Fitting a nanobody to a bacterial GNAT family acetyltransferase

A strand and a helix lying together pose a mixed chemical problem: a binder must satisfy backbone hydrogen-bonding groups, cover nonpolar side chains and accommodate the charges around them. Such was the site on this bacterial GNAT family acetyltransferase, and the binder was a nanobody of 116 residues. All structures here were computed, and every verdict on binding came from a prediction about the interface, with nothing measured.

Target sequence: MYRADGDTSTVLGAFDAERLVGTVMVGHDGHRGWVYYLAVDDRMRGTGLGQRMMAAAEDWLRANGVVKVQLMVRSGNDLVLGFYEHLGYEDANVQVRSKWLIQPTN

Starting nanobody: QVQLQESGGGLVQPGGSLRLSCAASGDIRNIMAVGWYRQSPGKQRELVATINKKGITYHVYSVKGRFTISRENAKNAWYLQMNSLKPEDTGVYYCHALSKRVRYSWGQGTQVTVSS

This is the structural model for those sequences.
């Protein structure tokens, strides 16, 4: 879990009254912006909340001098890909590779 | 818990200038940045400029070099200086806080009309 502890990342929340109904974790690495996680309560489906949360994350990135944002979508998740494509996100035509530098405990 | 109020709009000729003001009442400690937005007739509301707590600014390409966002800490106020105004700058201008709690509501804004 990323820790939001400064001006390089933050977690934005959306509330219906006092109930948390959406979150987006967004940050930047001195080169690119990244959306790490977007979650919207199923009861808010069809309300445009996901789009508004992405707009807020993008505005935060602009306010921090970031000019391009990226994200990753699990393979085969066409519904989520369609959501981001509707918001103007394009396929970057790259593959993600990862390596553990320290093996996870437990 | 913070209220933002826009002012300073008006009617101006092409090439003219206006200074918009955004005054805060309430606790501003949770505001990470303030943005000016505009809504032109027949279009969706769009971001114009932002300024964060460190004074870093962002301006969209269409206003860069003509508009300047600024902040006056002593008055809890933000400004948008608009120079070399064009008819396409016509619209309702809003100031809006960027905070960890996403804000849904918008004020009434201030009308800017650039016309001969």

Residues are numbered sequentially along each chain, with no antibody numbering scheme. In the starting model, the nanobody's CDR3 loop ran along the target's strand, where binder K100 and V102 made backbone hydrogen bonds with target G13, and binder R101 lay against target F15. CDR1, CDR2 and framework residue Y37 met the helical stretch from target D59 to A63, while binder K54 formed a salt bridge with the target's loop residue D7. A script chose the substitutions, all in the binder, and applied each set to the best design so far.

Trial 1. With K54F+S99K, predicted binding moved sharply downward from the starting design, which was kept. The model could no longer place the nanobody reliably. Phenylalanine at CDR2 position 54 could not reproduce the salt bridge to target D7, and lysine put a long, charged chain where CDR3's S99 had only grazed target L12. Either could have been responsible.

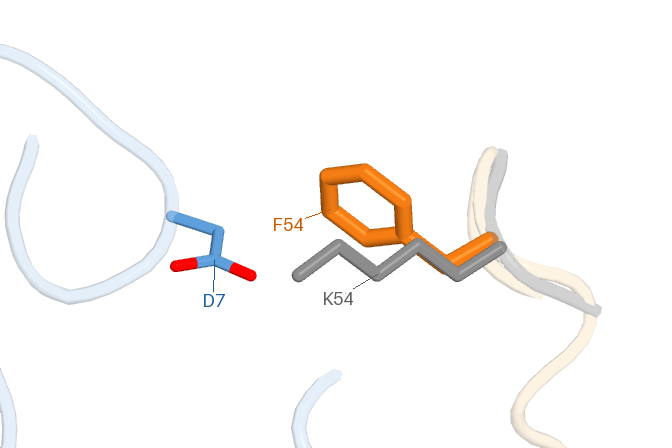
K54F laid onto the earlier design's pose near target D7, with the old side chain gray, the new one orange and target residues blue. The close-ups each come from a single predicted structure, whose polar contacts are dashed; a bond that most other predictions lack is treated as absent in the text.

Trial 2. Under K54H+I56K+K100R, the computed affinity hardly moved, and the starting design stayed. H54 gave up the salt bridge and only brushed target D5 and D7, but binder K53 took over the pairing with D7. K56 leaned on target N64, R100 added a hydrogen bond to target T10, and binder M32 also reached T10. Gains and losses may have cancelled.

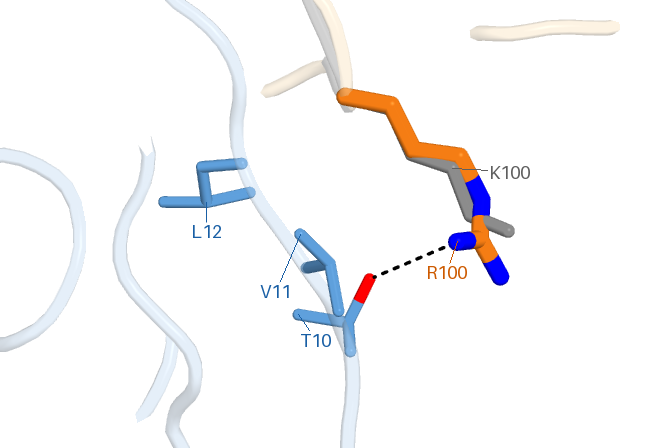
K100R beside target T10, V11 and L12.

Trial 3. K100R+V102I was predicted to enhance affinity and became the best design so far. Both CDR3 positions kept their backbone bonds to target G13. R100 hydrogen-bonded to target T10, though it came close to the like charge of target R3. Where valine had covered target G13 and A14, the longer isoleucine also reached L12, M53 and A56. Covering nonpolar surface between strand and helix plausibly helped, but neither substitution was tested alone.

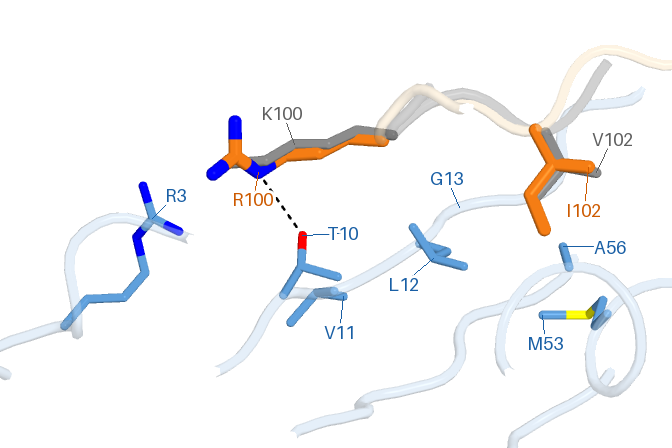
V102I and K100R with target R3, T10, V11, L12, G13, M53 and A56.

Trial 4. With L98I+Y104S, the binder was expected to bind more tightly, and both CDR3 substitutions were carried forward. L98 had rested on target D59; isoleucine, branched nearer the backbone, touched W60 as well. S104 made no lasting contact, whereas tyrosine had lain against target A14 and L49. That aromatic contact was apparently dispensable, although its removal cannot be credited separately.

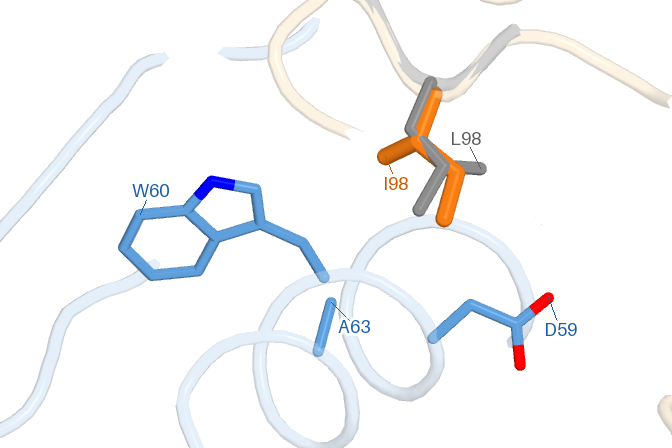
L98I beside target D59, W60 and A63.

Trial 5. Once A33V+S99T+R101Y was introduced, expected binding fell far below the best design so far, and the variant was dropped. No dependable pose emerged. Binder A33, in CDR1, and S99 had only skimmed target A63 and L12, and both gained branched side chains. Tyrosine replaced an arginine that had lain on target F15 and hydrogen-bonded to the backbone of A17. Crowding or the loss of that bond might have mattered.

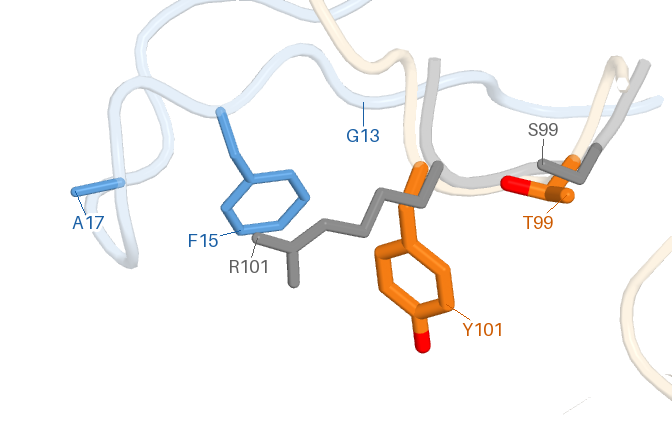
R101Y and S99T with target G13, F15 and A17.

Trial 6. The next change was A33G+R101K+I102V, and the predicted outcome was a steep decline, so it was discarded. V102 preserved isoleucine's contacts. K101 still lay on target F15 but lost the bond to A17, G33 lost its light touch on target A63, and binder I98 slipped off target D59. Lysine keeps arginine's charge without its flat, hydrogen-bonding guanidinium group, which may have counted, as may glycine's flexibility.

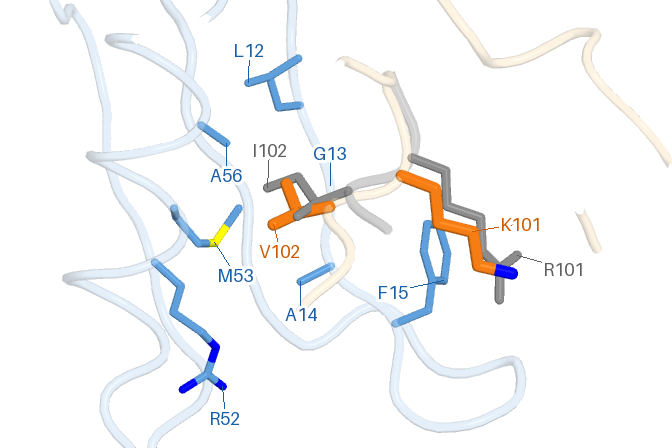
I102V and R101K with target L12, G13, A14, F15, R52, M53 and A56.

Trial 7. After N52T+S99D, modelled binding moved far downward, and neither substitution was kept. The complex had no trustworthy arrangement. In CDR2, N52 had hydrogen-bonded to the backbone of target A63, a reach the shorter threonine might not match. Aspartate at 99 brought a charge near the nonpolar target L12, potentially costly if shielded from water.

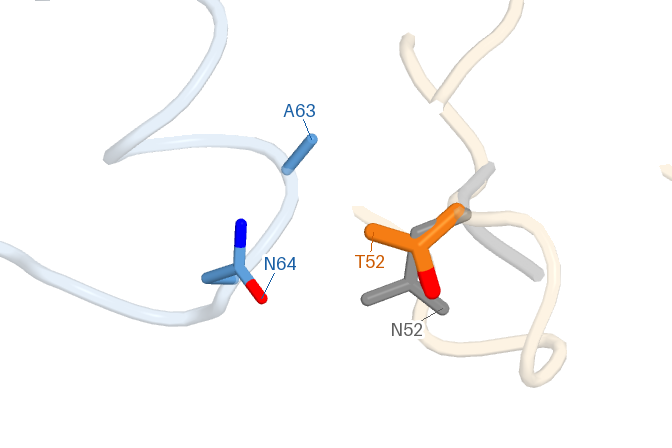
N52T laid onto the earlier design's pose near target A63 and N64.

Trial 8. Under N52W+R100I, computed affinity dropped heavily, leaving the best design so far unchanged. The model found no convincing pose. Tryptophan put a large ring in place of the small amide bonded to target A63. Isoleucine could in principle keep position 100's backbone bond to target G13, but lacked arginine's long, charged side chain. Their effects could not be separated.

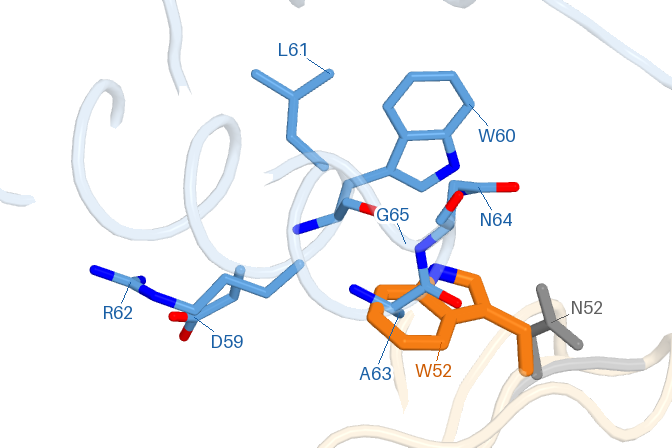
N52W laid onto the earlier design's pose near target D59, W60, L61, R62, A63, N64 and G65.

Trial 9. M32H+I98H was predicted to reduce affinity greatly and was set aside. Binder M32, in CDR1, and I98 had both packed against target W60, with I98 also on D59. With histidines there, the nanobody could not be placed with confidence. Rigid, polar rings were probably poor replacements for aliphatic chains around the tryptophan.

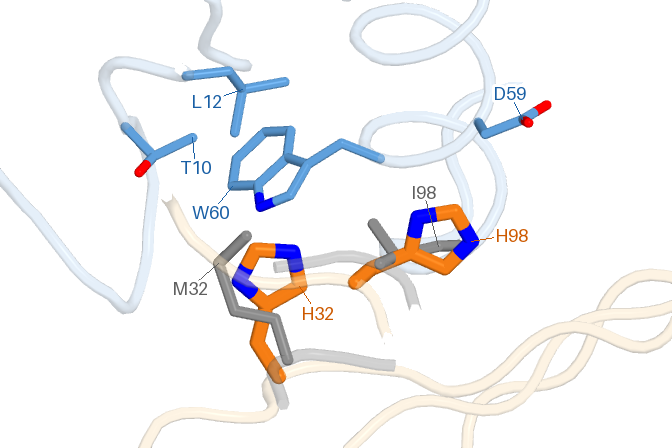
M32H and I98H with target T10, L12, D59 and W60.

Trial 10. With R100S+R101K+I102S, the binder was expected to bind far less tightly, and the variant went no further. No reliable pose remained. The substitutions altered the whole CDR3 segment that had paired with target G13 and covered F15. Serine at 102 offered little to the nonpolar target L12, M53 and A56, though the other substitutions could also have contributed.

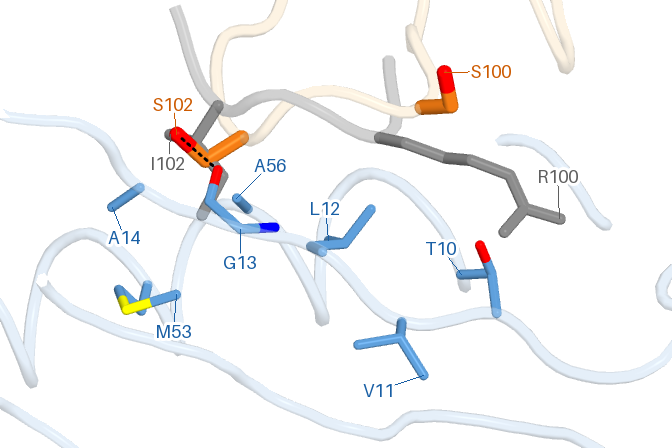
I102S and R100S with target T10, V11, L12, G13, A14, M53 and A56.

Trial 11. Once M32L+Y58A was made, binding was expected to stay about level with the best design so far, which was retained. L32 kept methionine's contact with target W60 and added T10. In CDR2, alanine gave up most of tyrosine's contact with target R62, but the binder's framework L47 now packed there, perhaps compensating.

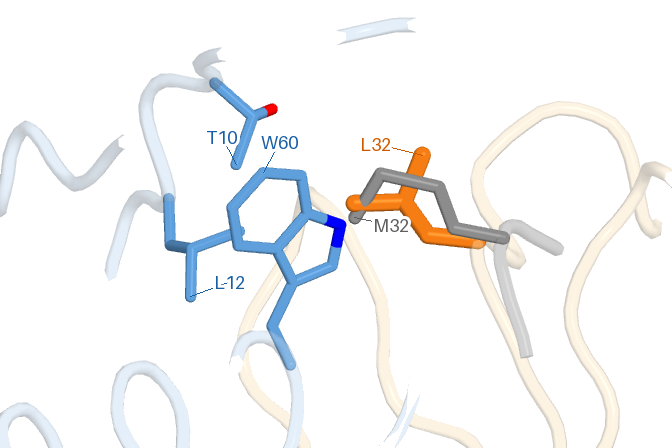
M32L beside target T10, L12 and W60.

Trial 12. The binder next received A33R+R100Y+R101K. The predicted result was a severe decline with no credible pose, and nothing was carried forward. A long, charged residue replaced the alanine next to target A63, while both CDR3 arginines, by target G13 and F15, were lost. This was another poor result involving R101K, but again in mixed company.

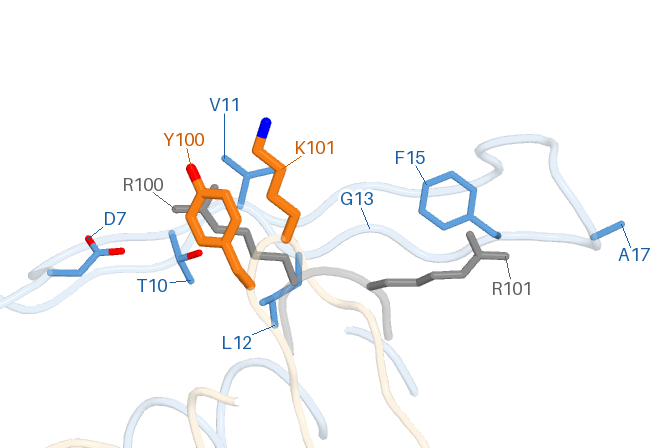
R100Y and R101K laid onto the earlier design's pose near target D7, T10, V11, L12, G13, F15 and A17.

Trial 13. Following I98F+R100T, modelled binding moved steeply downward, and the pair was dropped. The model could not settle on a pose. Phenylalanine is nonpolar like isoleucine, but its ring may not have fitted against target D59 and W60. Threonine also shortened and neutralized the residue paired with target G13, so the cause remained ambiguous.

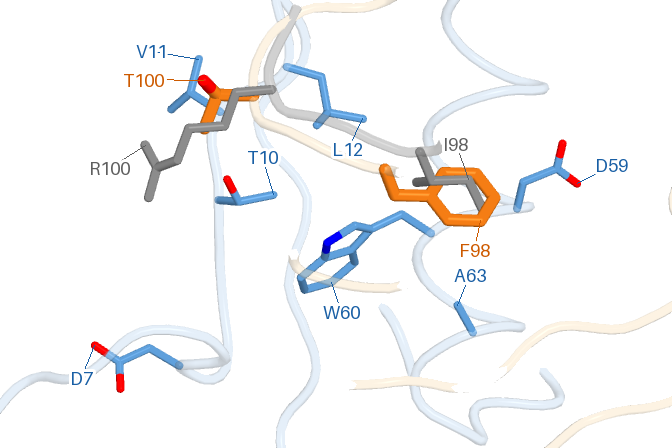
R100T and I98F with target D7, T10, V11, L12, D59, W60 and A63.

Trial 14. Under M32L+K54H+Y58N, predicted affinity moved upward, giving a new best design so far. L32 again covered target T10 and W60. K54 had by now only skirted target D5 and G6, whereas H54 hydrogen-bonded to D7. N58 traded tyrosine's packing on target R62 for a hydrogen bond to the backbone of A63; binder N52 released that backbone, and binder L47 moved against R62. Since M32L+Y58A had been neutral, the new polar contacts were a plausible source of the gain.

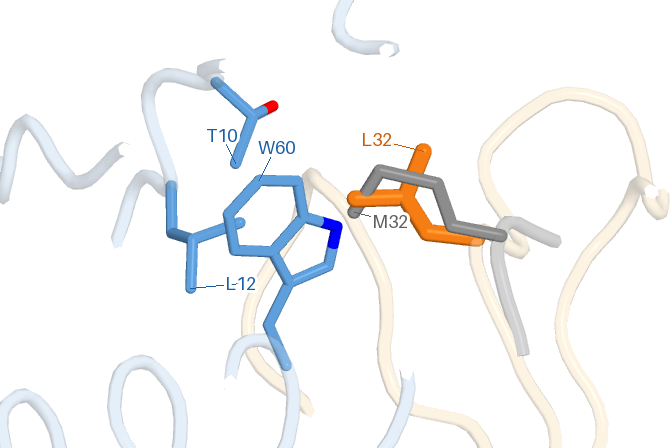
M32L with target T10, L12 and W60.

Trial 15. V34I+I56K was affinity-neutral in the prediction and was not adopted. CDR1 position 34 made no persistent target contact with either side chain. In CDR2, I56 had grazed target A63, and K56 rested on N64, as in trial 2. An added contact thus need not bring an advantage.

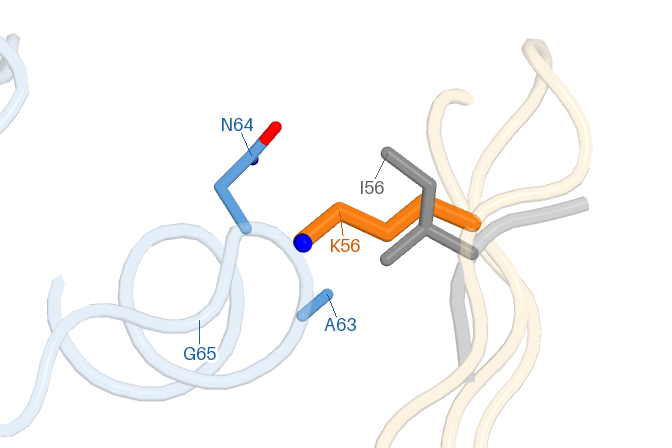
I56K beside target A63, N64 and G65.

Trial 16. With I102V+R103Y, the binder was expected to bind about as tightly, so the best design so far stood. V102 kept the backbone bond to target G13 and packing on L12, G13 and A56, but lost A14 and M53. CDR3 position 103 stayed clear of the target either way. Valine's adequacy here cautioned against crediting trial 3 to isoleucine alone, or blaming trial 6 on valine.

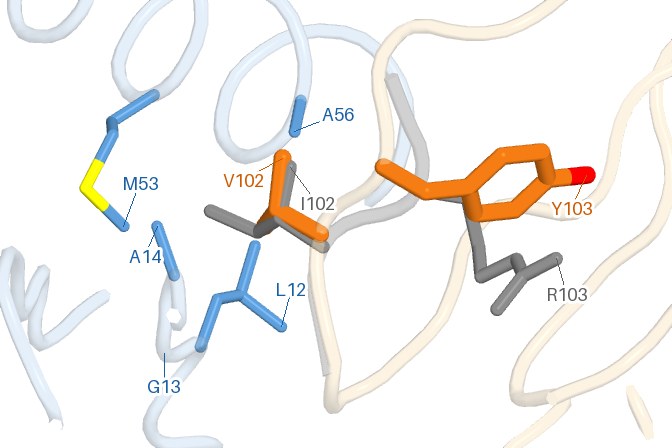
I102V and R103Y with target L12, G13, A14, M53 and A56.

Trial 17. Once L32M+S99W was introduced, expected binding decreased drastically, and the variant was discarded. The contacts did not explain this: M32 covered target T10 and W60 as leucine had, and W99, like serine, scarcely met target L12. Because methionine had served in earlier designs, tryptophan was the likelier cause, perhaps by disturbing the shape of CDR3.

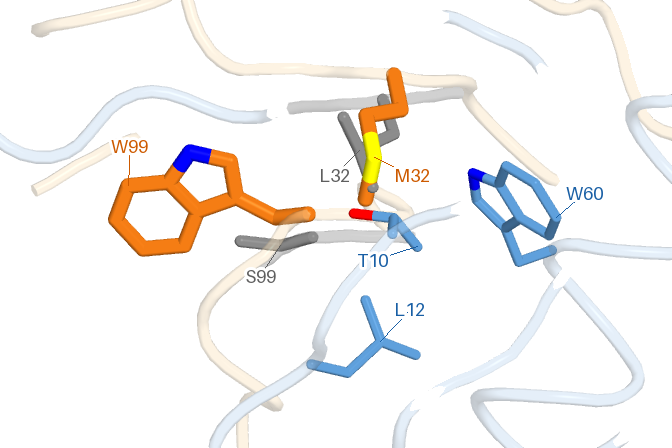
L32M and S99W with target T10, L12 and W60.

Trial 18. The change L32I+N52F brought a predicted decline and was not kept. I32 preserved the contacts with target T10 and W60. F52 lay against target A63 and N64 but sacrificed the hydrogen bond that N52 had been making to N64. Binder Y37 and I98 both lost hold of target D59, suggesting that the ring may have shifted the nanobody along the helix.

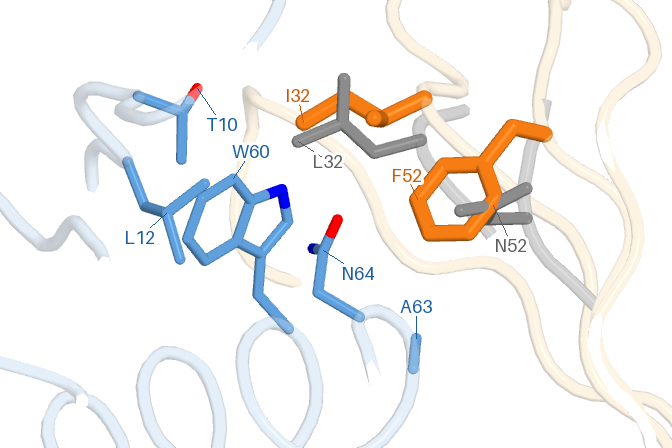
L32I and N52F with target T10, L12, W60, A63 and N64.

Trial 19. After L32W+I98Y, modelled binding moved far downward, and the best design so far stayed. No secure pose was found. Large aromatic rings replaced both aliphatic residues that had packed on target W60. Together with the histidines and phenylalanine tried earlier, this suggested limited room for rings there.

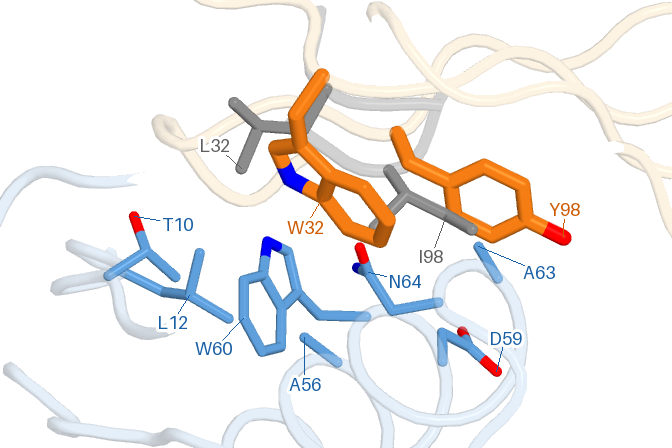
L32W and I98Y with target T10, L12, A56, D59, W60, A63 and N64.

The best design overall came from trial 14 and carried M32L+K54H+Y58N+L98I+K100R+V102I+Y104S. It was predicted to bind far better than the starting nanobody, with moderate confidence in the modelled interface.

Final nanobody: QVQLQESGGGLVQPGGSLRLSCAASGDIRNILAVGWYRQSPGKQRELVATINKHGITNHVYSVKGRFTISRENAKNAWYLQMNSLKPEDTGVYYCHAISRRIRSSWGQGTQVTVSS

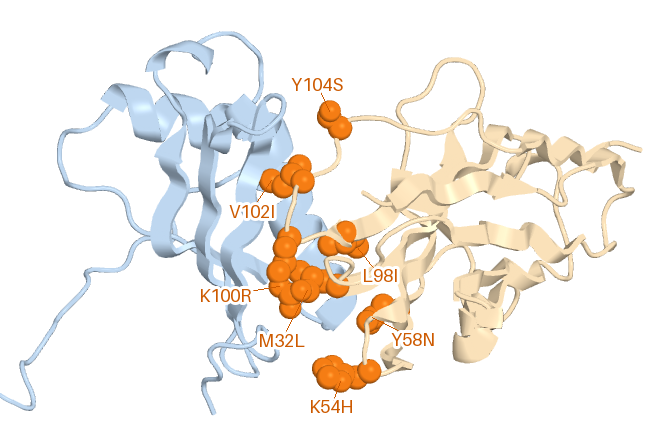
The whole final complex, with the target pale blue, the binder pale orange and side chains that differ from the start shown as orange spheres.

The predictions favored a CDR3 paired with the target's strand through backbone bonds from binder positions 100 and 102 to G13. They favored arginine or lysine at 100, arginine at 101 against target F15, and isoleucine or valine at 102 over target L12 and A56. Around target W60, they favored aliphatic chains: leucine or methionine at binder position 32, and isoleucine at 98.

Along the helix and nearby loop, the favored design used polar groups, with binder Y37 bonding to target D59, N52 to N64, N58 to the backbone of A63, and H54 to D7. Binder L47 and T50 added packing on target R62 and A63. Binder positions 34, 56, 103 and 104 appeared more forgiving.

The predictions argued against rings at binder positions 32 and 98, uncharged residues at 100, and replacing N52 or R101. They also disfavored every variant that altered binder A33 or S99, although these small residues hardly touched the target. Because substitutions always came in groups, these are inferred preferences, and the safest reading is to keep those small residues and the strand pairing intact.